# Residue replacements in a minibinder against an Hpt domain-containing protein

Target, an Hpt domain-containing protein: MIFVKADIDPELVSLIPDFIKYTLLDYEKLSSFYKLNDIGGMSSVCHTILGSAKSYGFFQLDQIVFNLQKALKDGDEDSLQKWFETLSRYAEFLKEQYC

Starting binder: DELEELFEIDFDEDWSKEELIEYFKKKRDELKEYIKNLDKKKKEKRERAKRILSAVRDSIYRFVSSDGSESSIKRVVEAFKALKRVLSA

Predicted starting complex, target first:
């Protein structure tokens, strides 16, 4: 997946710093659960991110986390690893572009 | 006019977190109805407003999860102001 900047409504720009902060904290939680193989914890964090990403125009984030949640449901370890690695690269992209 | 009345945010500093939650949810729902009833000729404005209303909904969700601090209230108010600016344009 090639990462592109979000399509942020100009009127929401002032809210983006907090959204990025909370999203990166959620990523750290998800990363901790991934290392522990805590499927329930990972699923809970995915649900939180999915509740907000689309609202701010972060459609790639929404798609990555949707696929990660699907891999958790399906017990598909190869997809889980693929999408977690994709999310990790996307988190670095967020830090680079918005921090 | 009707829009100015909808955006008159008038809450008491002494209100509990629960009272503020109910106030913000009520204002959110009133604006949802206003946006829903916008003239068909303003389709782009209505769709943009719906997207920003989603951000208002998110800010209220985070306020519910928060300690109820002044900064969390300020983020909710800022989201409502963003919606006001889009609807007033």
């Amino acid at each position: 997946m090639i990462f592109v900047k979000a399509d942020i409504d100009p009127e929401l720009v002032s809210l983006i710093p907090d959204f990025i902060k909370y999203t990166l904290l959620d990523y750290e939680k998800l990363s901790s659960f991934y290392k522990l193989n805590d499927i329930g914890g990972m699923s809970s964090v995915c649900h939180t991110i999915l509740g907000s990403a689309k609202s701010y125009g972060f459609f790639q984030l929404d798609q990555i986390v949707f696929n990660l949640q699907k891999a958790l449901k399906d017990g598909d370890e190869d997809s889980l690893q693929k999408w977690f690695e994709t999310l990790s690269r996307y988190a670095e992209f967020l830090k680079e572009q918005y921090c | 006019d009707e829009l100015e009345e909808l955006f008159e945010i008038d809450f008491d500093e002494d209100w509990s977190k629960e009272e503020l939650i109910e106030y913000f949810k009520k204002k959110r729902d009133e604006l949802k109805e206003y946006i829903k009833n916008l003239d068909k000729k303003k389709k782009e404005k209505r769709e943009r407003a719906k997207r920003i209303l989603s951000a208002v909904r998110d800010s209220i969700y985070r306020f519910v999860s928060s300690d109820g601090s002044e900064s969390s209230i300020k983020r909710v108010v800022e989201a409502f102001k963003a919606l006001k600016r889009v609807l007033s344009a």

All structures here are modeled, so read every binding effect as a prediction rather than a measurement.

## Trial 1: V86A

Note on V86A: predicted binding stays put. On binder helix 4, V86 rests against target E11, a contact the shorter alanine gives up. Binder E78 also loses its hydrogen bond to target S14. Neither contact seems essential, and the starting design is kept.

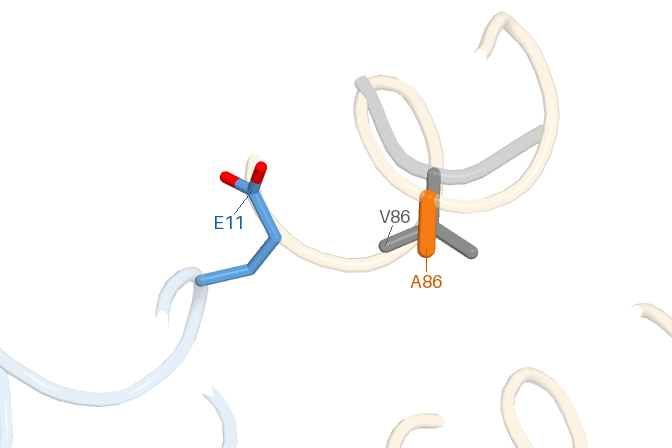
V86A beside target E11, with the old side chain gray, the new one orange and the target's residues blue. The close-ups each come from a single predicted structure, whose polar contacts are dashed; the text goes by what most predictions agree on, which may be fewer bonds.

## Trial 2: R48K+A55Q

Here's the takeaway for R48K+A55Q: predicted binding deteriorates sharply. On binder helix 3, R48 forms a salt bridge with target D9, and A55 sits against target L12 and Y56. The variant cannot be placed reliably. Polar glutamine may suit that hydrophobic patch poorly, but either replacement could be responsible.

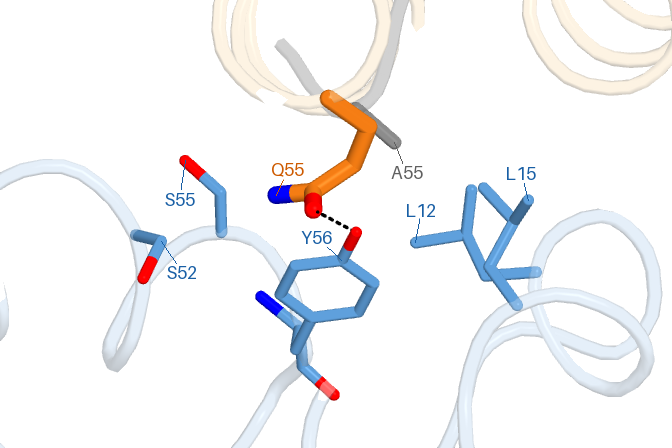
A55Q among target L12, L15, S52, S55 and Y56.

## Trial 3: R48E+D58N+E78R

Flagging R48E+D58N+E78R: it is expected to bind far more loosely than the best design so far. Beforehand, binder R48 pairs with target D9, while binder D58 and E78 hydrogen-bond to target Y56 and S14, respectively. No dependable complex emerges afterward. Repulsion between the new glutamate and target D9 is one plausible cause.

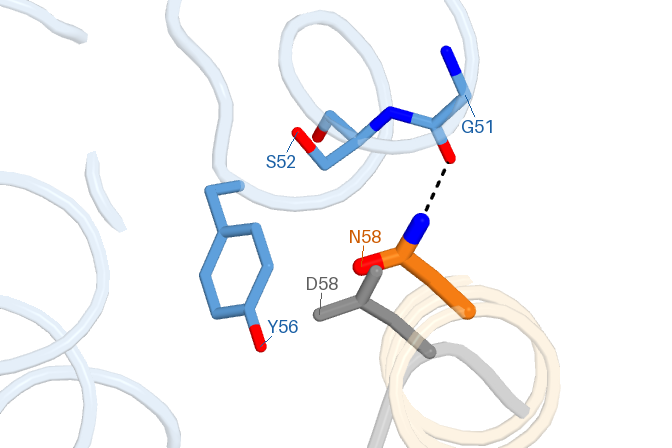
D58N near target G51, S52 and Y56.

## Trial 4: A55V+S71Y

Note on A55V+S71Y: modeled binding goes up. Valine retains alanine's contacts with target L12 and Y56 and also reaches target S55. On helix 4, where serine has no lasting contact, the longer tyrosine lies against target D18 and hydrogen-bonds to it. Either gain might offset the lost bond between binder E78 and target S14. Both replacements carry forward.

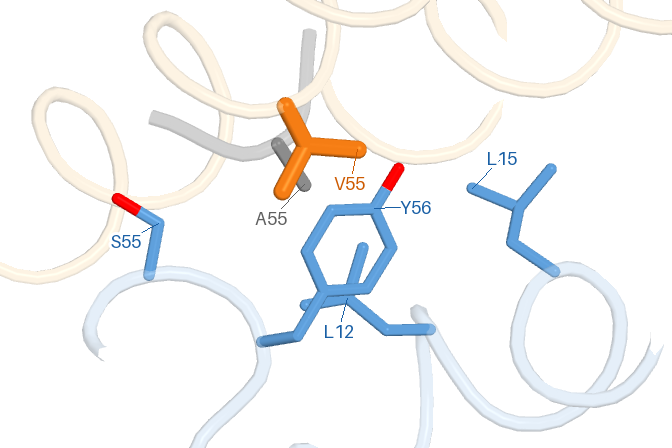
A55V among target L12, L15, S55 and Y56.

## Trial 5: R48F+S54N+V55P

The takeaway for R48F+S54N+V55P: computed binding deteriorates badly. The new contacts are uncertain, but phenylalanine cannot reproduce the salt bridge to target D9, and proline may distort helix 3 where it meets target L12 and Y56. Binder S54 only grazes target S55, so it has less to lose.

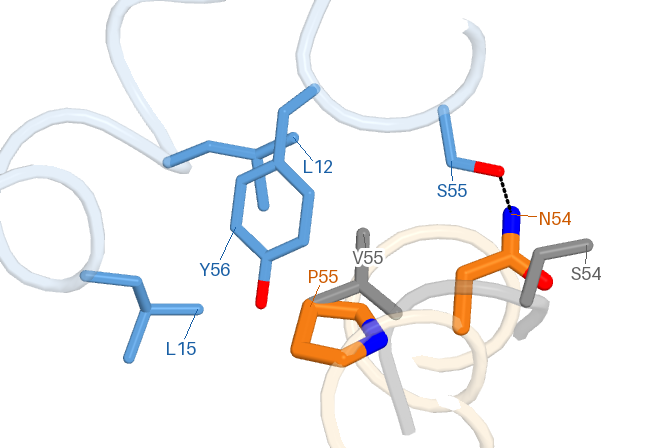
V55P+S54N near target L12, L15, S55 and Y56.

## Trial 6: K42Q+S72V+I73G

Flagging K42Q+S72V+I73G: predicted binding is probably indistinguishable from the best design so far. The original residues, in a loop and helix 4, have no firm hold on the target. The new valine brushes target Y22, while binder Y61 and R75 stop packing against target T48 and Y22, respectively. None of these replacements is kept.

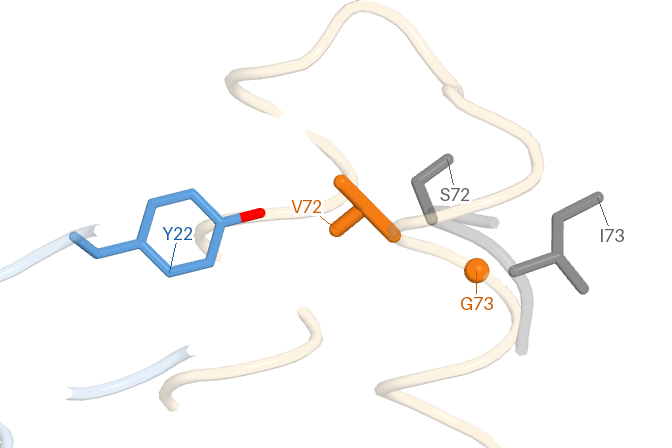
S72V+I73G near target Y22.

## Trial 7: R48K+V55I+R75L

Note on R48K+V55I+R75L: predicted binding falls steeply, leaving no trustworthy arrangement to inspect. Leucine cannot supply binder R75's salt bridge to target D18 or its hydrogen bond to target Y22. Isoleucine might also crowd valine's site, and lysine might reach target D9 less well than arginine.

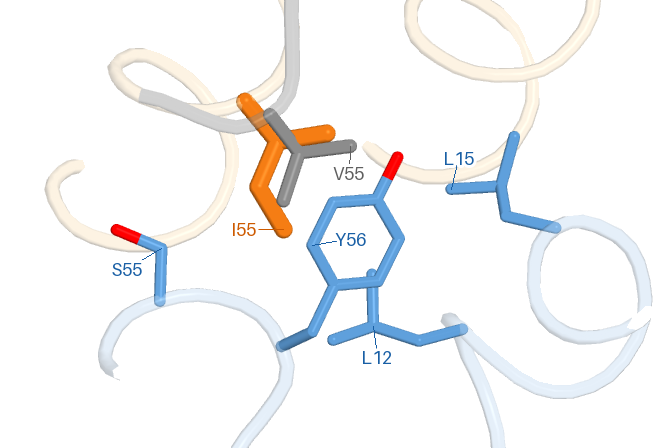
V55I among target L12, L15, S55 and Y56.

## Trial 8: L31F+D58H+S72V

Here's the takeaway for L31F+D58H+S72V: modeled binding improves. Like aspartate, histidine touches target S52 and Y56 and hydrogen-bonds to the latter. Its largely neutral ring may be easier to bury than a negative charge. Binder positions 31, on helix 2, and 72 make no persistent target contact before or after, but could contribute indirectly. All three carry forward.

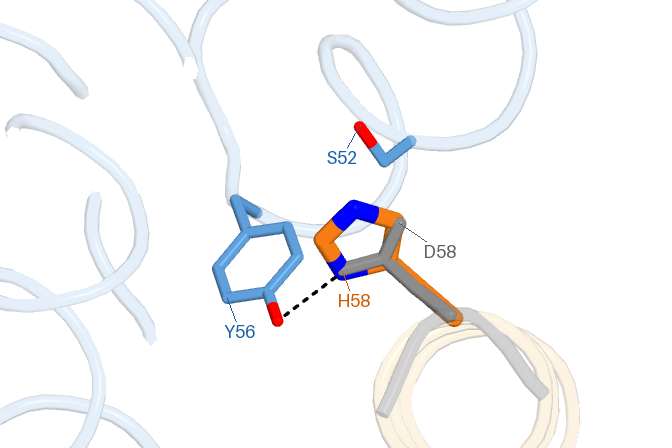
D58H beside target S52 and Y56.

## Trial 9: I52L+R62L+A79L

Flagging I52L+R62L+A79L: the prediction is much looser binding than the best design so far. On helix 3, R62 leans on target Y22 and forms a salt bridge with target D26; leucine does neither. Binder H58 and R75 also lose packing against target Y56 and D18, respectively. Binder L52 adds contact with target D9, and binder L79 settles against target L15, apparently too little to compensate.

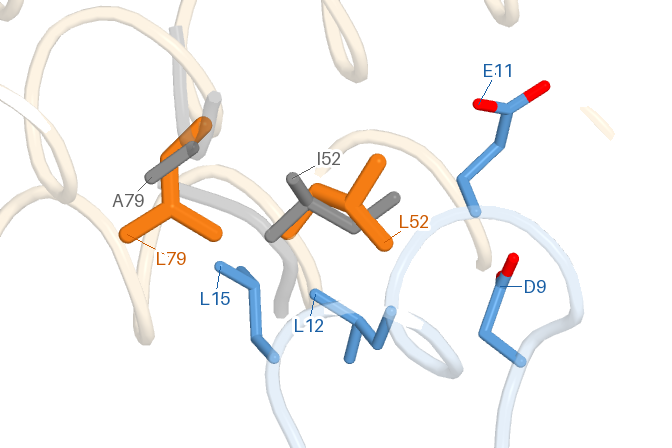
I52L+A79L near target D9, E11, L12 and L15.

## Trial 10: R75K

Note on R75K: computed binding goes up. At this stage, arginine and lysine both lie against target D18, placing a positive side chain beside a negative one. The gain belongs to this helix 4 replacement alone, although the contacts do not explain it. Lysine carries forward.

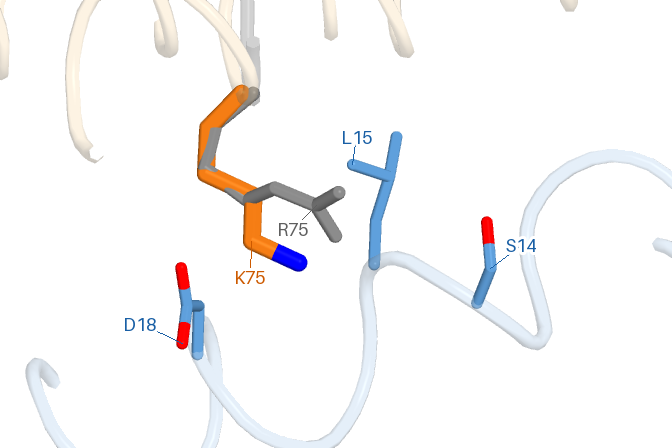
R75K near target S14, L15 and D18.

## Trial 11: R51I+V55E+K75R

The takeaway for R51I+V55E+K75R: predicted binding deteriorates severely, and the binder's placement becomes uncertain. Glutamate brings a charge to the site facing target L12 and Y56, which is probably costly. K75R undoes the preceding gain, while R51I removes a helix 3 arginine that only skims target S55.

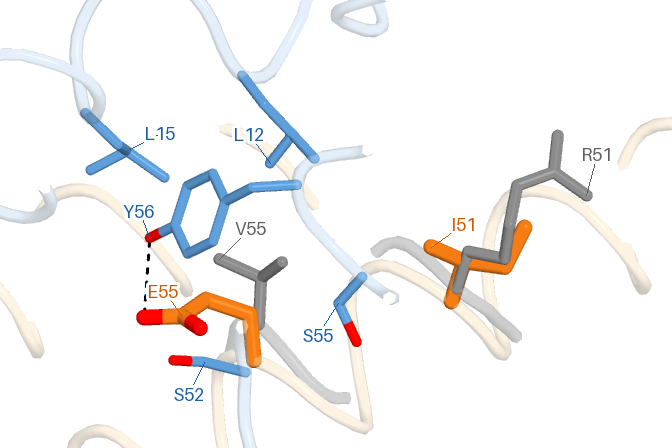
V55E+R51I near target L12, L15, S52, S55 and Y56.

## Trial 12: Y61F+R62Y+A79E

Flagging Y61F+R62Y+A79E: expected binding is far looser than the best design so far. With no reliable complex, the old contacts are the only guide. Binder Y61 meets target T48, binder R62 pairs with target D26, and binder A79 lightly touches target L15. Losing the salt bridge or putting a charge beside that leucine could each hurt.

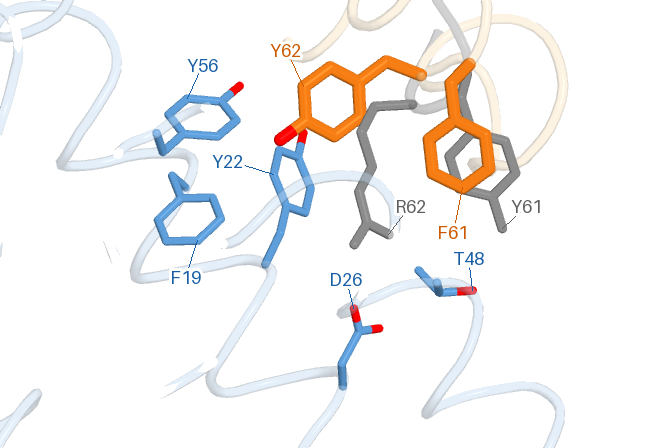
R62Y+Y61F, overlaid on the earlier design's pose, near target F19, Y22, D26, T48 and Y56.

## Trial 13: R57S

Note on R57S: modeled binding stays put. Although this position lies on helix 3, neither side chain consistently engages the target, which probably explains the tolerance. Arginine stays.

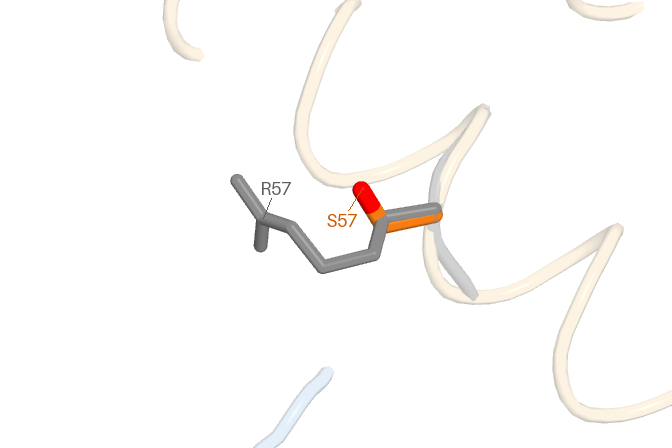
R57S, with no target residue close enough to draw.

## Trial 14: R48A+R62E+R85F

Here's the takeaway for R48A+R62E+R85F: predicted binding deteriorates greatly. These binder arginines form salt bridges with target D9, D26 and E11, respectively, and the variant has no credible bound position. Lost charge pairing is the likely reason, perhaps compounded by glutamate repelling target D26, but the individual effects cannot be separated.

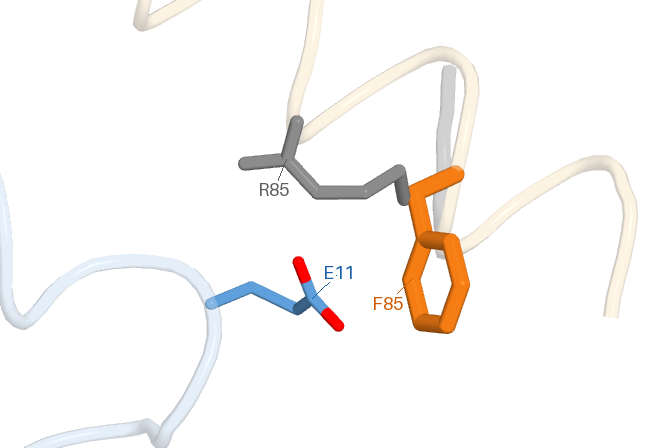
R85F, overlaid on the earlier design's pose, beside target E11.

## Trial 15: V55T

Flagging V55T: it is predicted to bind far more loosely than the best design so far. Threonine still meets target L12 and Y56 but loses target S55. It resembles valine in shape, with a hydroxyl in place of a methyl, so the drop suggests that this site needs a nonpolar side chain as well as a good fit.

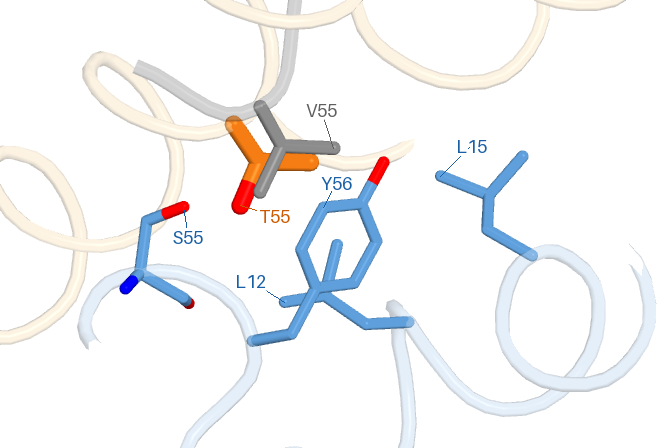
V55T among target L12, L15, S55 and Y56.

## Trial 16: K40G+S54G+K74S

Note on K40G+S54G+K74S: predicted binding goes up. Binder positions 40, in a loop, and 74, on helix 4, remain without stable target contacts, and glycine 54 grazes target S55 as serine does. Elsewhere, binder R51 gains a hydrogen bond to the backbone of target D7. A small repositioning may be at work, though no single replacement can be credited. All three are kept.

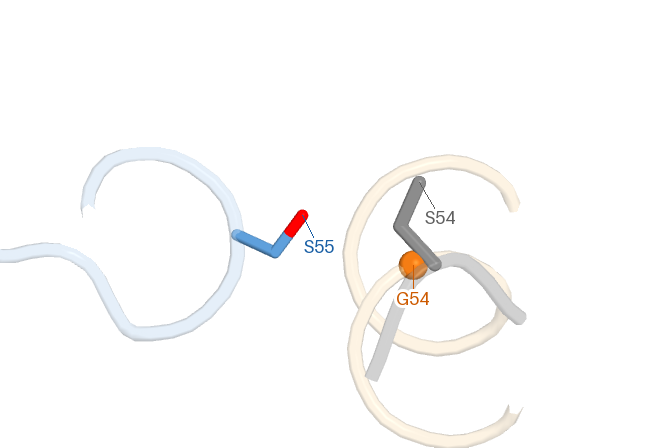
S54G beside target S55.

## What this target wants from a binder

The best design overall carries L31F+K40G+S54G+A55V+D58H+S71Y+S72V+K74S+R75K and is predicted to bind far better than the start, with a confidently modeled interface.

Final binder: DELEELFEIDFDEDWSKEELIEYFKKKRDEFKEYIKNLDGKKKEKRERAKRILGVVRHSIYRFVSSDGSEYVISKVVEAFKALKRVLSA

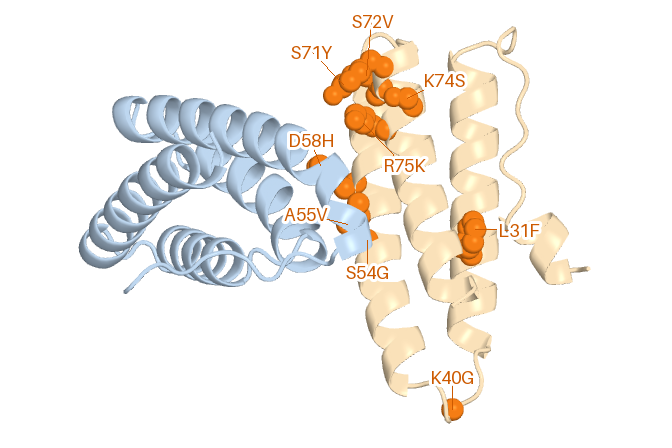
The final complex, target pale blue and binder pale orange, with side chains that differ from the start as orange spheres.

The predictions favor an interface carried by binder helices 3 and 4. At its center, they prefer compact, nonpolar valine at binder position 55, against target L12, S55 and Y56. Beside it, hydrophobic binder I52 covers target L12, and binder H58 offers target Y56 packing and a hydrogen bond.

Around that center, they favor positive side chains facing the target's acids: binder R48, R62 and R85 opposite target D9, D26 and E11. These arginines are only ever replaced alongside other residues, so their separate importance is inferred. Lysine is preferred to arginine at binder position 75, where it ends up against target L15. Binder R51, Y71 and E78 add hydrogen bonds to target D7, D18 and S14, respectively.

Binder positions 57 and 86 appear to tolerate smaller side chains. The predictions argue against a polar side chain at binder position 55, probably also a charge or proline there, and against removing or reversing the charges of the salt-bridging arginines.